The target was the ATP-dependent Clp protease adaptor ClpS from the Terrabacteria group.

Target sequence: MYNVMLWNDDHNDMAEVVMALMTVCHLGAQAAASVMLQAHKAGKAVAKTSPLEHAEMYRDGLESKGLTATIEPV

Starting minibinder sequence: MDEFLAALAKAESPETAKKFKRWLTEFLKKLEERFSDDDDDDDDDDDDDDDDEIFDSILKELGLTDDDIPEFFRLMNIGAEAYLAANS

In silico complex, binder last:
Amino acid sequence: MYNVMLWNDDHNDMAEVVMALMTVCHLGAQAAASVMLQAHKAGKAVAKTSPLEHAEMYRDGLESKGLTATIEPV
Amino acid sequence: MDEFLAALAKAESPETAKKFKRWLTEFLKKLEERFSDDDDDDDDDDDDDDDDEIFDSILKELGLTDDDIPEFFRLMNIGAEAYLAANS
């Protein structure tokens, strides 16, 4: 199992971050807003936890939206 | 954003999408002000076990009622699903 980490980024509006989390990672609106807020406050947040192959897809999807994302083993 | 709002307008109505855009714009502005404000180093007594209370407080400041707040988040979810369907 891997954590998909979203990193704080000054280049994207908060609206775009929330929408990317909902459309790429399929998070609900409240969860996406919380992840975005945590990344803003703490510099990073766990967007999703999934098996490796899915985590790579989520990371790549977030990066395609201009966000900075990494994956880390749980 | 424009594609998201267009999808929401199609799924619900143009009037609903316009209302949601207004709510969303003001919500995110207030959220940024709260967490980018002048003296945020001094006092971090925020009990972060419930982000929903923070979101609720901001939305009520904008004039949303107890019924409007769940509607705001519901519309955001519907917009995301409609956007994915249109852009898949």

All structures and binding outcomes described here were computed, not measured.

## Round 1: M76L + N77D

In the binder's fourth helix, M76 lay against target M22 and A29, while N77 touched A29 and hydrogen-bonded to its backbone. Changing both sharply lowered predicted affinity, and the starting design was kept. The variant could not be placed reliably on the target. A branched leucine may have fitted poorly, or aspartate may have failed to replace the amide's hydrogen bond.

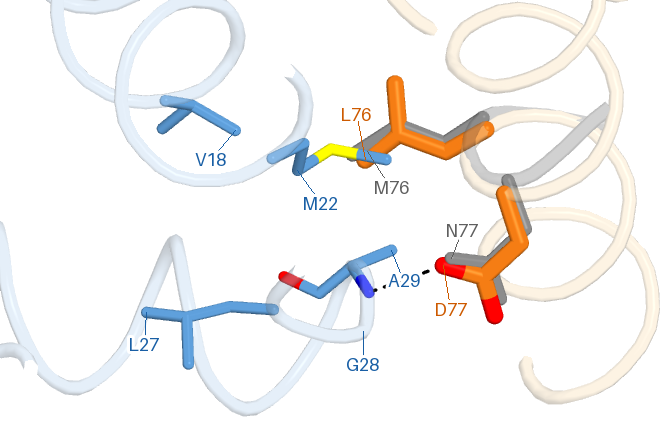
M76L + N77D near target M22 and A29, with old side chains in gray, new ones in orange and target residues in blue. In every panel, a dashed line is a polar contact in that particular model; only those that persist from model to model count as bonds in the text.

## Round 2: F73E + Y83E

On the same binder helix, F73 covered target A29 and Q30, and Y83 rested on target T23. The double change was predicted to be strongly affinity-reducing and was dropped. No dependable binding arrangement emerged. Glutamates probably made poor substitutes for rings here, offering less nonpolar surface and adding charge to an already acidic binder.

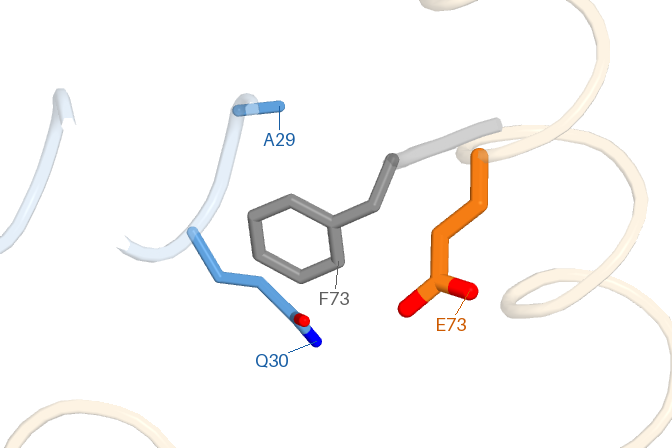
F73E, laid onto the earlier design's pose, beside target A29 and Q30.

## Round 3: F55L + Y83R

F55, in the binder's third helix, contacted target A33, S34 and L37, while Y83 met target T23. The model judged this pair unfavorable, so the starting design stood. L55 no longer reached S34, R83 found no lasting partner, and the hydrogen bond to S34 passed from binder D51 to D52. Reduced packing at either changed site could explain the decline.

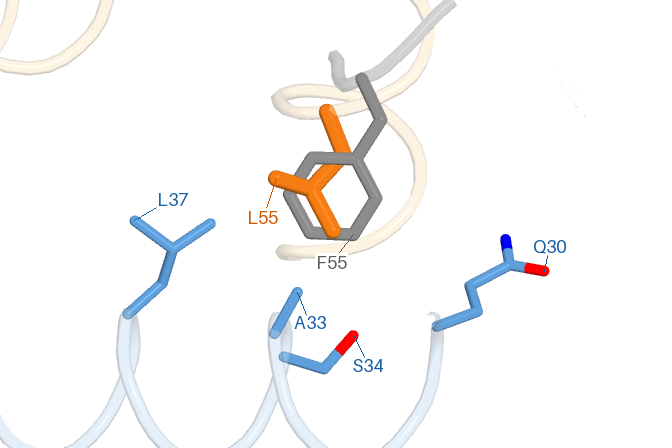
F55L with target Q30, A33, S34 and L37.

## Round 4: F4W + L28R

F4 in the binder's first helix touched target M19, and L28 in the second touched target M14 and A15. When introduced together, the changes impaired predicted binding and were discarded. W4 still met M19, but R28 traded its nonpolar contacts for a salt bridge to target D13. Binder E32 also lost M14, and D51 its hydrogen bond to S34. The new charge pair apparently did not repay these losses.

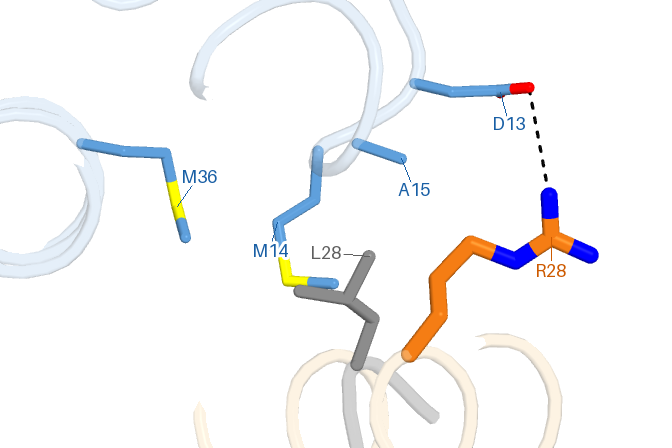
L28R with target D13, M14, A15 and M36.

## Round 5: D51H + F73W

Binder D51, in the third helix, touched and hydrogen-bonded to target S34, and F73 lay over target A29 and Q30. These changes raised predicted affinity, and the variant became the best design so far. H51 bonded to both the side chain and backbone of S34 and also reached target L37 and Q38. W73 extended to target A33, and binder F35 gained a backbone hydrogen bond to target H40. Both larger side chains plausibly helped by covering more surface.

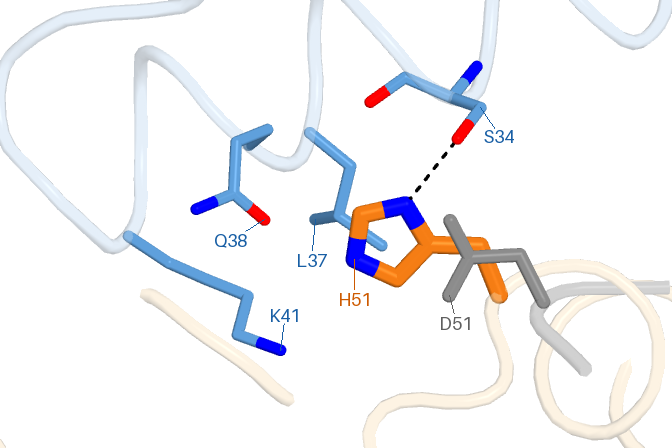
D51H with target S34, L37, Q38 and K41.

## Round 6: F35M + M76A

Besides its bond to H40, F35 in the binder's second helix leaned on target L37 and K41. Binder M76 met target M22 and A29. The pair was affinity-reducing in the prediction and was not retained. M35 spread across target M14, M36, L37 and H40 but gave up K41 and the backbone bond, while A76 only grazed its partners. Shortening the side chain at 76 may have left a gap.

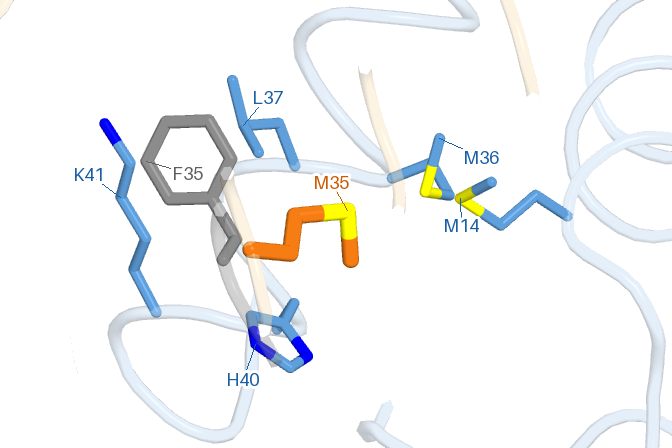
F35M with target M14, M36, L37, H40 and K41.

## Round 7: I54M + L84A

I54, in the binder's third helix, had no persistent target contact, whereas L84 in the fourth touched target T23. The computed effect was unfavorable, and both changes were dropped. M54 reached target L37, but A84 lost T23, presumably because it was too short. The F35 bond to target H40 also disappeared, as did a salt bridge from binder D49 to target K41.

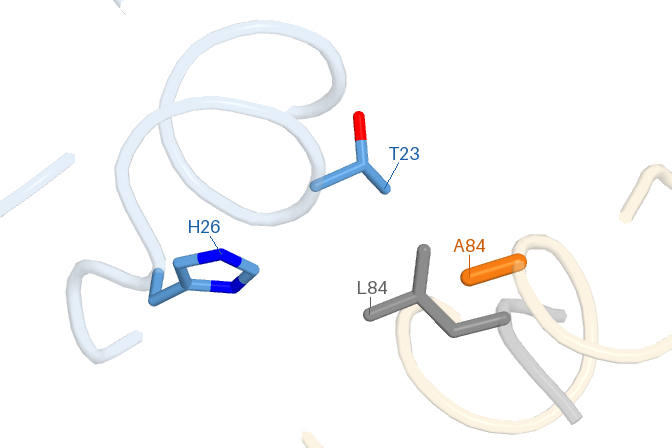
L84A with target T23 and H26.

## Round 8: D50H + L84I

D50, in the binder's third helix, made no regular contact with the target, and L84 sat against target T23. Together the changes improved predicted binding and were carried forward. I84 kept T23, H50 remained without a partner, and the salt bridge from binder D49 to target K41 was lost. The contacts did not explain the gain, though they suggested that this bridge was dispensable.

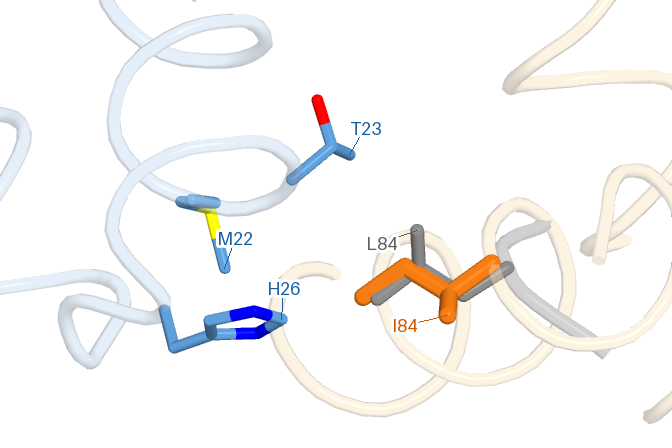
L84I with target M22, T23 and H26.

## Round 9: E32M + H51F

E32, in the binder's second helix, touched target M14. Binder H51 lay against target S34, L37 and Q38, with hydrogen bonds to S34 and now K41. The changes lowered predicted affinity, leaving the round 8 design in place. M32 and F51 preserved the packing, but the hydrogen bonds vanished. Phenylalanine lacks histidine's ring nitrogens, which was the likeliest cause.

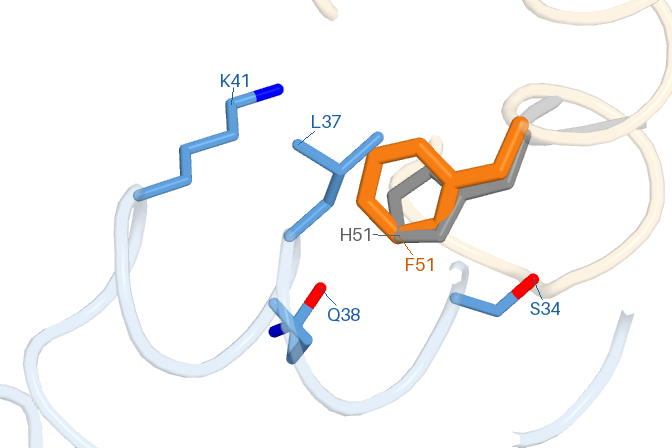
H51F with target S34, L37, Q38 and K41.

## Round 10: F55R + Y83A

Binder F55 covered target A33, S34 and L37, and Y83 both touched target T23 and, by this stage, hydrogen-bonded to target K65. This variant was predicted to be strongly affinity-reducing and was set aside. R55 bonded to S34 and the Q30 backbone but left L37, while binder H51 lost its bonds to S34. A83 held no steady contact. The new polar bonds seemed a poor exchange for what the two rings had supplied.

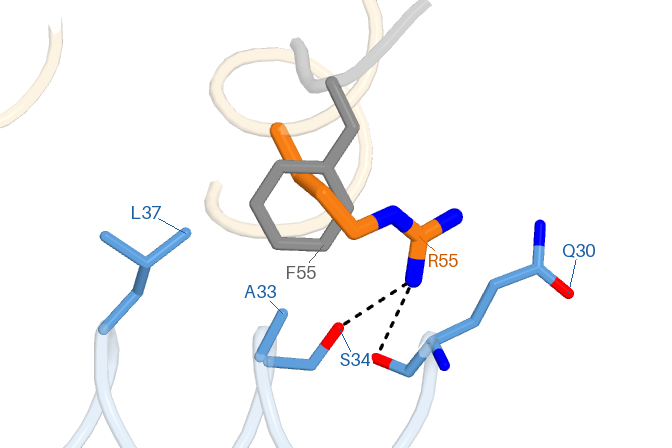
F55R with target Q30, A33, S34 and L37.

## Round 11: E32K + E53R

Binder E32 rested on target M14, while E53 in the third helix had no stable target partner. Reversing both charges had essentially no predicted effect, and the round 8 design was kept. K32 still touched M14, and R53 stayed unengaged. The contact at 32 probably relied on the side chain's methylene groups, which glutamate and lysine share.

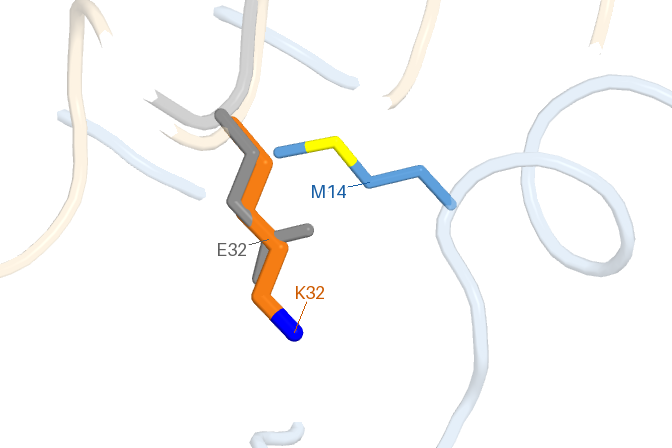
E32K with target M14.

## Round 12: F35Y + F55M

Binder F35 contacted target L37 and K41, and F55 contacted target A33, S34 and L37. When introduced into the binder, the changes impaired modelled binding and were not adopted. Both new residues kept those partners. However, binder H51 exchanged its S34 hydrogen bonds for bonding to target Q38, and Y83 lost target K65. Even conservative replacements could evidently unsettle polar contacts elsewhere.

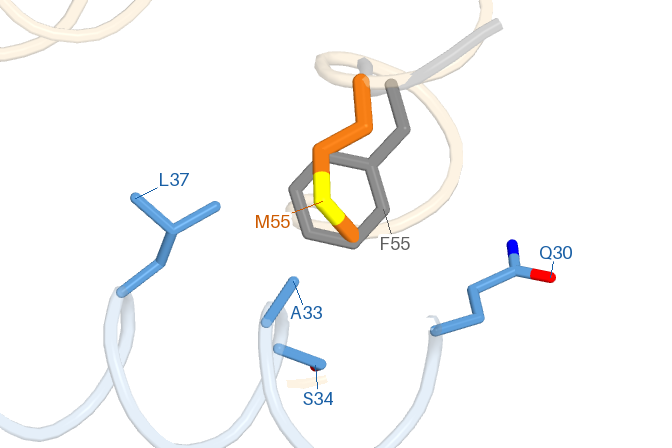
F55M with target Q30, A33, S34 and L37.

## Round 13: F55W + N77G

Binder F55 sat on target A33, S34 and L37, and N77 hydrogen-bonded to the target's A29 backbone. The changes greatly lowered predicted affinity and were abandoned. The model found no convincing placement for this variant. Tryptophan may have been too bulky at 55, while glycine removed the bonding amide and could have loosened the fourth helix.

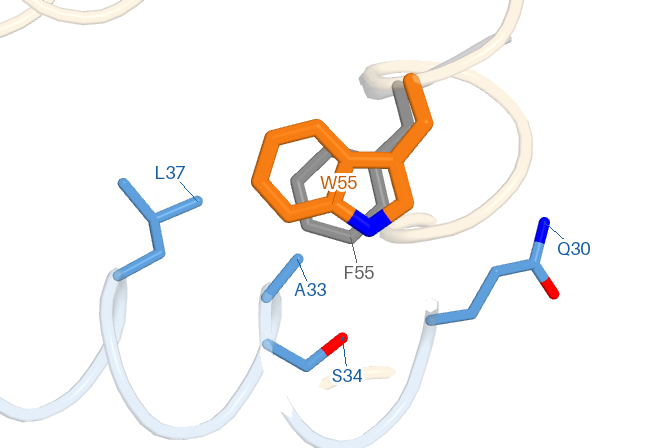
F55W with target Q30, A33, S34 and L37.

## Round 14: L24F + I78V

Neither L24, in the binder's second helix, nor I78, in its fourth, touched the target consistently. The pair was predicted to be affinity-enhancing, giving a new best design so far. F24 reached target A15 and V18, while V78 still made no steady contact. The longer aromatic side chain probably extended the nonpolar patch begun by binder L28, although it was never tested alone.

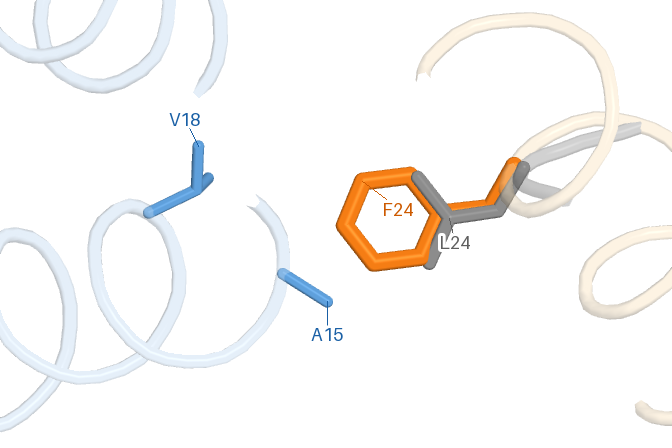
L24F with target A15 and V18.

## Round 15: F55Y + Y83H

Binder F55 again lay on target A33, S34 and L37, while Y83 touched target T23 and bonded to target K65. The prediction was strongly unfavorable, so the round 14 design stood. Y55 hydrogen-bonded to S34, including its backbone, as binder H51 lost that backbone bond and its contact with Q38. H83 kept T23 but not K65. The added hydroxyl may have competed with H51.

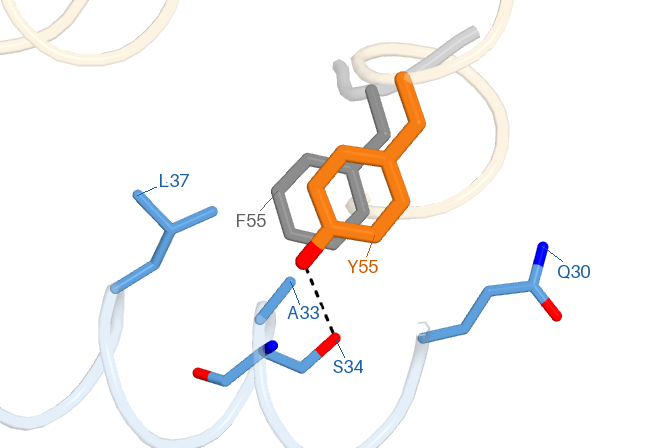
F55Y with target Q30, A33, S34 and L37.

## Round 16: F35V + D52N

Binder F35 touched target L37 and K41 and made a backbone bond to H40, while D52 in the third helix only brushed target Q30. These changes left predicted binding about the same and were not kept. V35 met H40 and K41 but lost L37 and the bond, and N52 remained marginal. A new salt bridge from binder D46 to target K41 may have offset the losses.

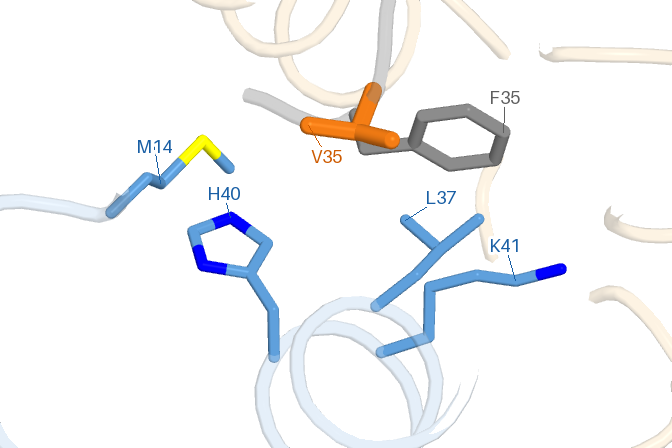
F35V with target M14, L37, H40 and K41.

## Round 17: E32Q + F55Y

Binder E32 touched target M14, and F55 occupied its site on target A33, S34 and L37. The changes markedly lowered predicted affinity and were rejected. Q32 kept M14, but Y55 again bonded to S34 while binder H51 lost the S34 backbone and Q38. Because the same rearrangement accompanied a large drop in round 15, and position 32 had tolerated lysine, the tyrosine was the likely cause.

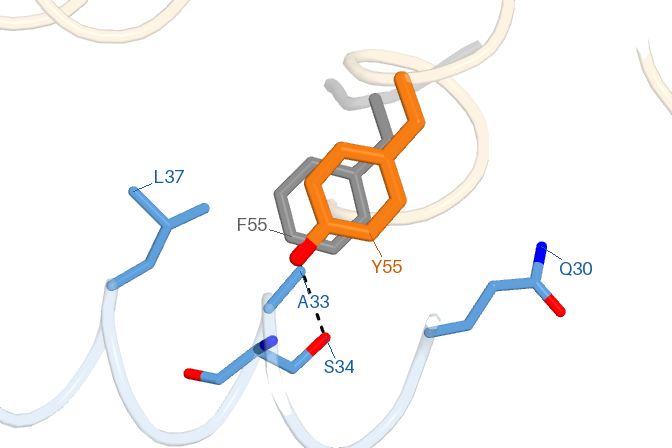
F55Y with target Q30, A33, S34 and L37.

## What the target wants from a binder

The best design overall came from round 14 and carried L24F + D50H + D51H + F73W + I78V + L84I. It was predicted to bind far better than the starting design, with a confidently modelled interface.

Final sequence: MDEFLAALAKAESPETAKKFKRWFTEFLKKLEERFSDDDDDDDDDDDDDHHDEIFDSILKELGLTDDDIPEFWRLMNVGAEAYIAANS

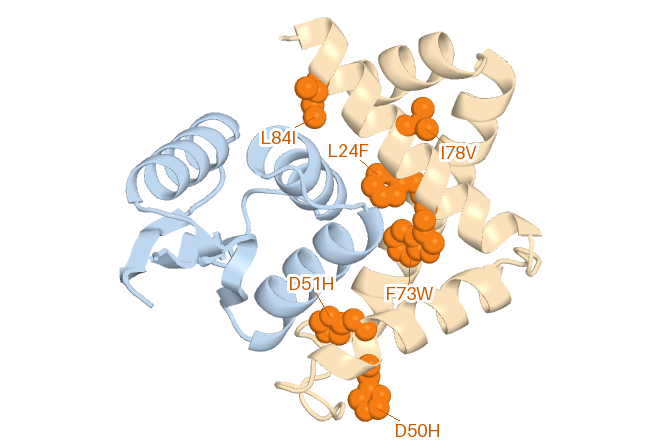
The final complex, with the target in pale blue, the binder in pale orange and side chains that differ from the start as orange spheres.

The predictions favored broad nonpolar coverage of the target's helices, though every change was tested in a pair and single-residue preferences remain inferences. Binder M1 and F4 covered target M19, while F24 and L28 covered M14, A15 and V18, and L31 met L37. In the binder's fourth helix, the favored set was a large ring at 73 over target A29, Q30 and A33, methionine at 76 with A80 against M22, and a branched hydrophobic residue at 84 against T23.

Around target S34 and L37, the model preferred phenylalanine at binder position 55 beside histidine at 51, which could both pack and hydrogen-bond. Every variant that replaced F55 fared worse, whether the substitute was smaller, larger or more polar. The same held for variants replacing N77 or Y83, the binder's links to the target's A29 backbone and K65. Binder positions 32 and 53 tolerated charge reversal, and 35 accepted valine, though variants with methionine or tyrosine there fell behind.

The predictions argued against putting charges in place of the packing residues at 28, 55, 73 and 83, trimming 76 or 84 to alanine, and adding a hydroxyl at 55 that could compete with H51 for target S34.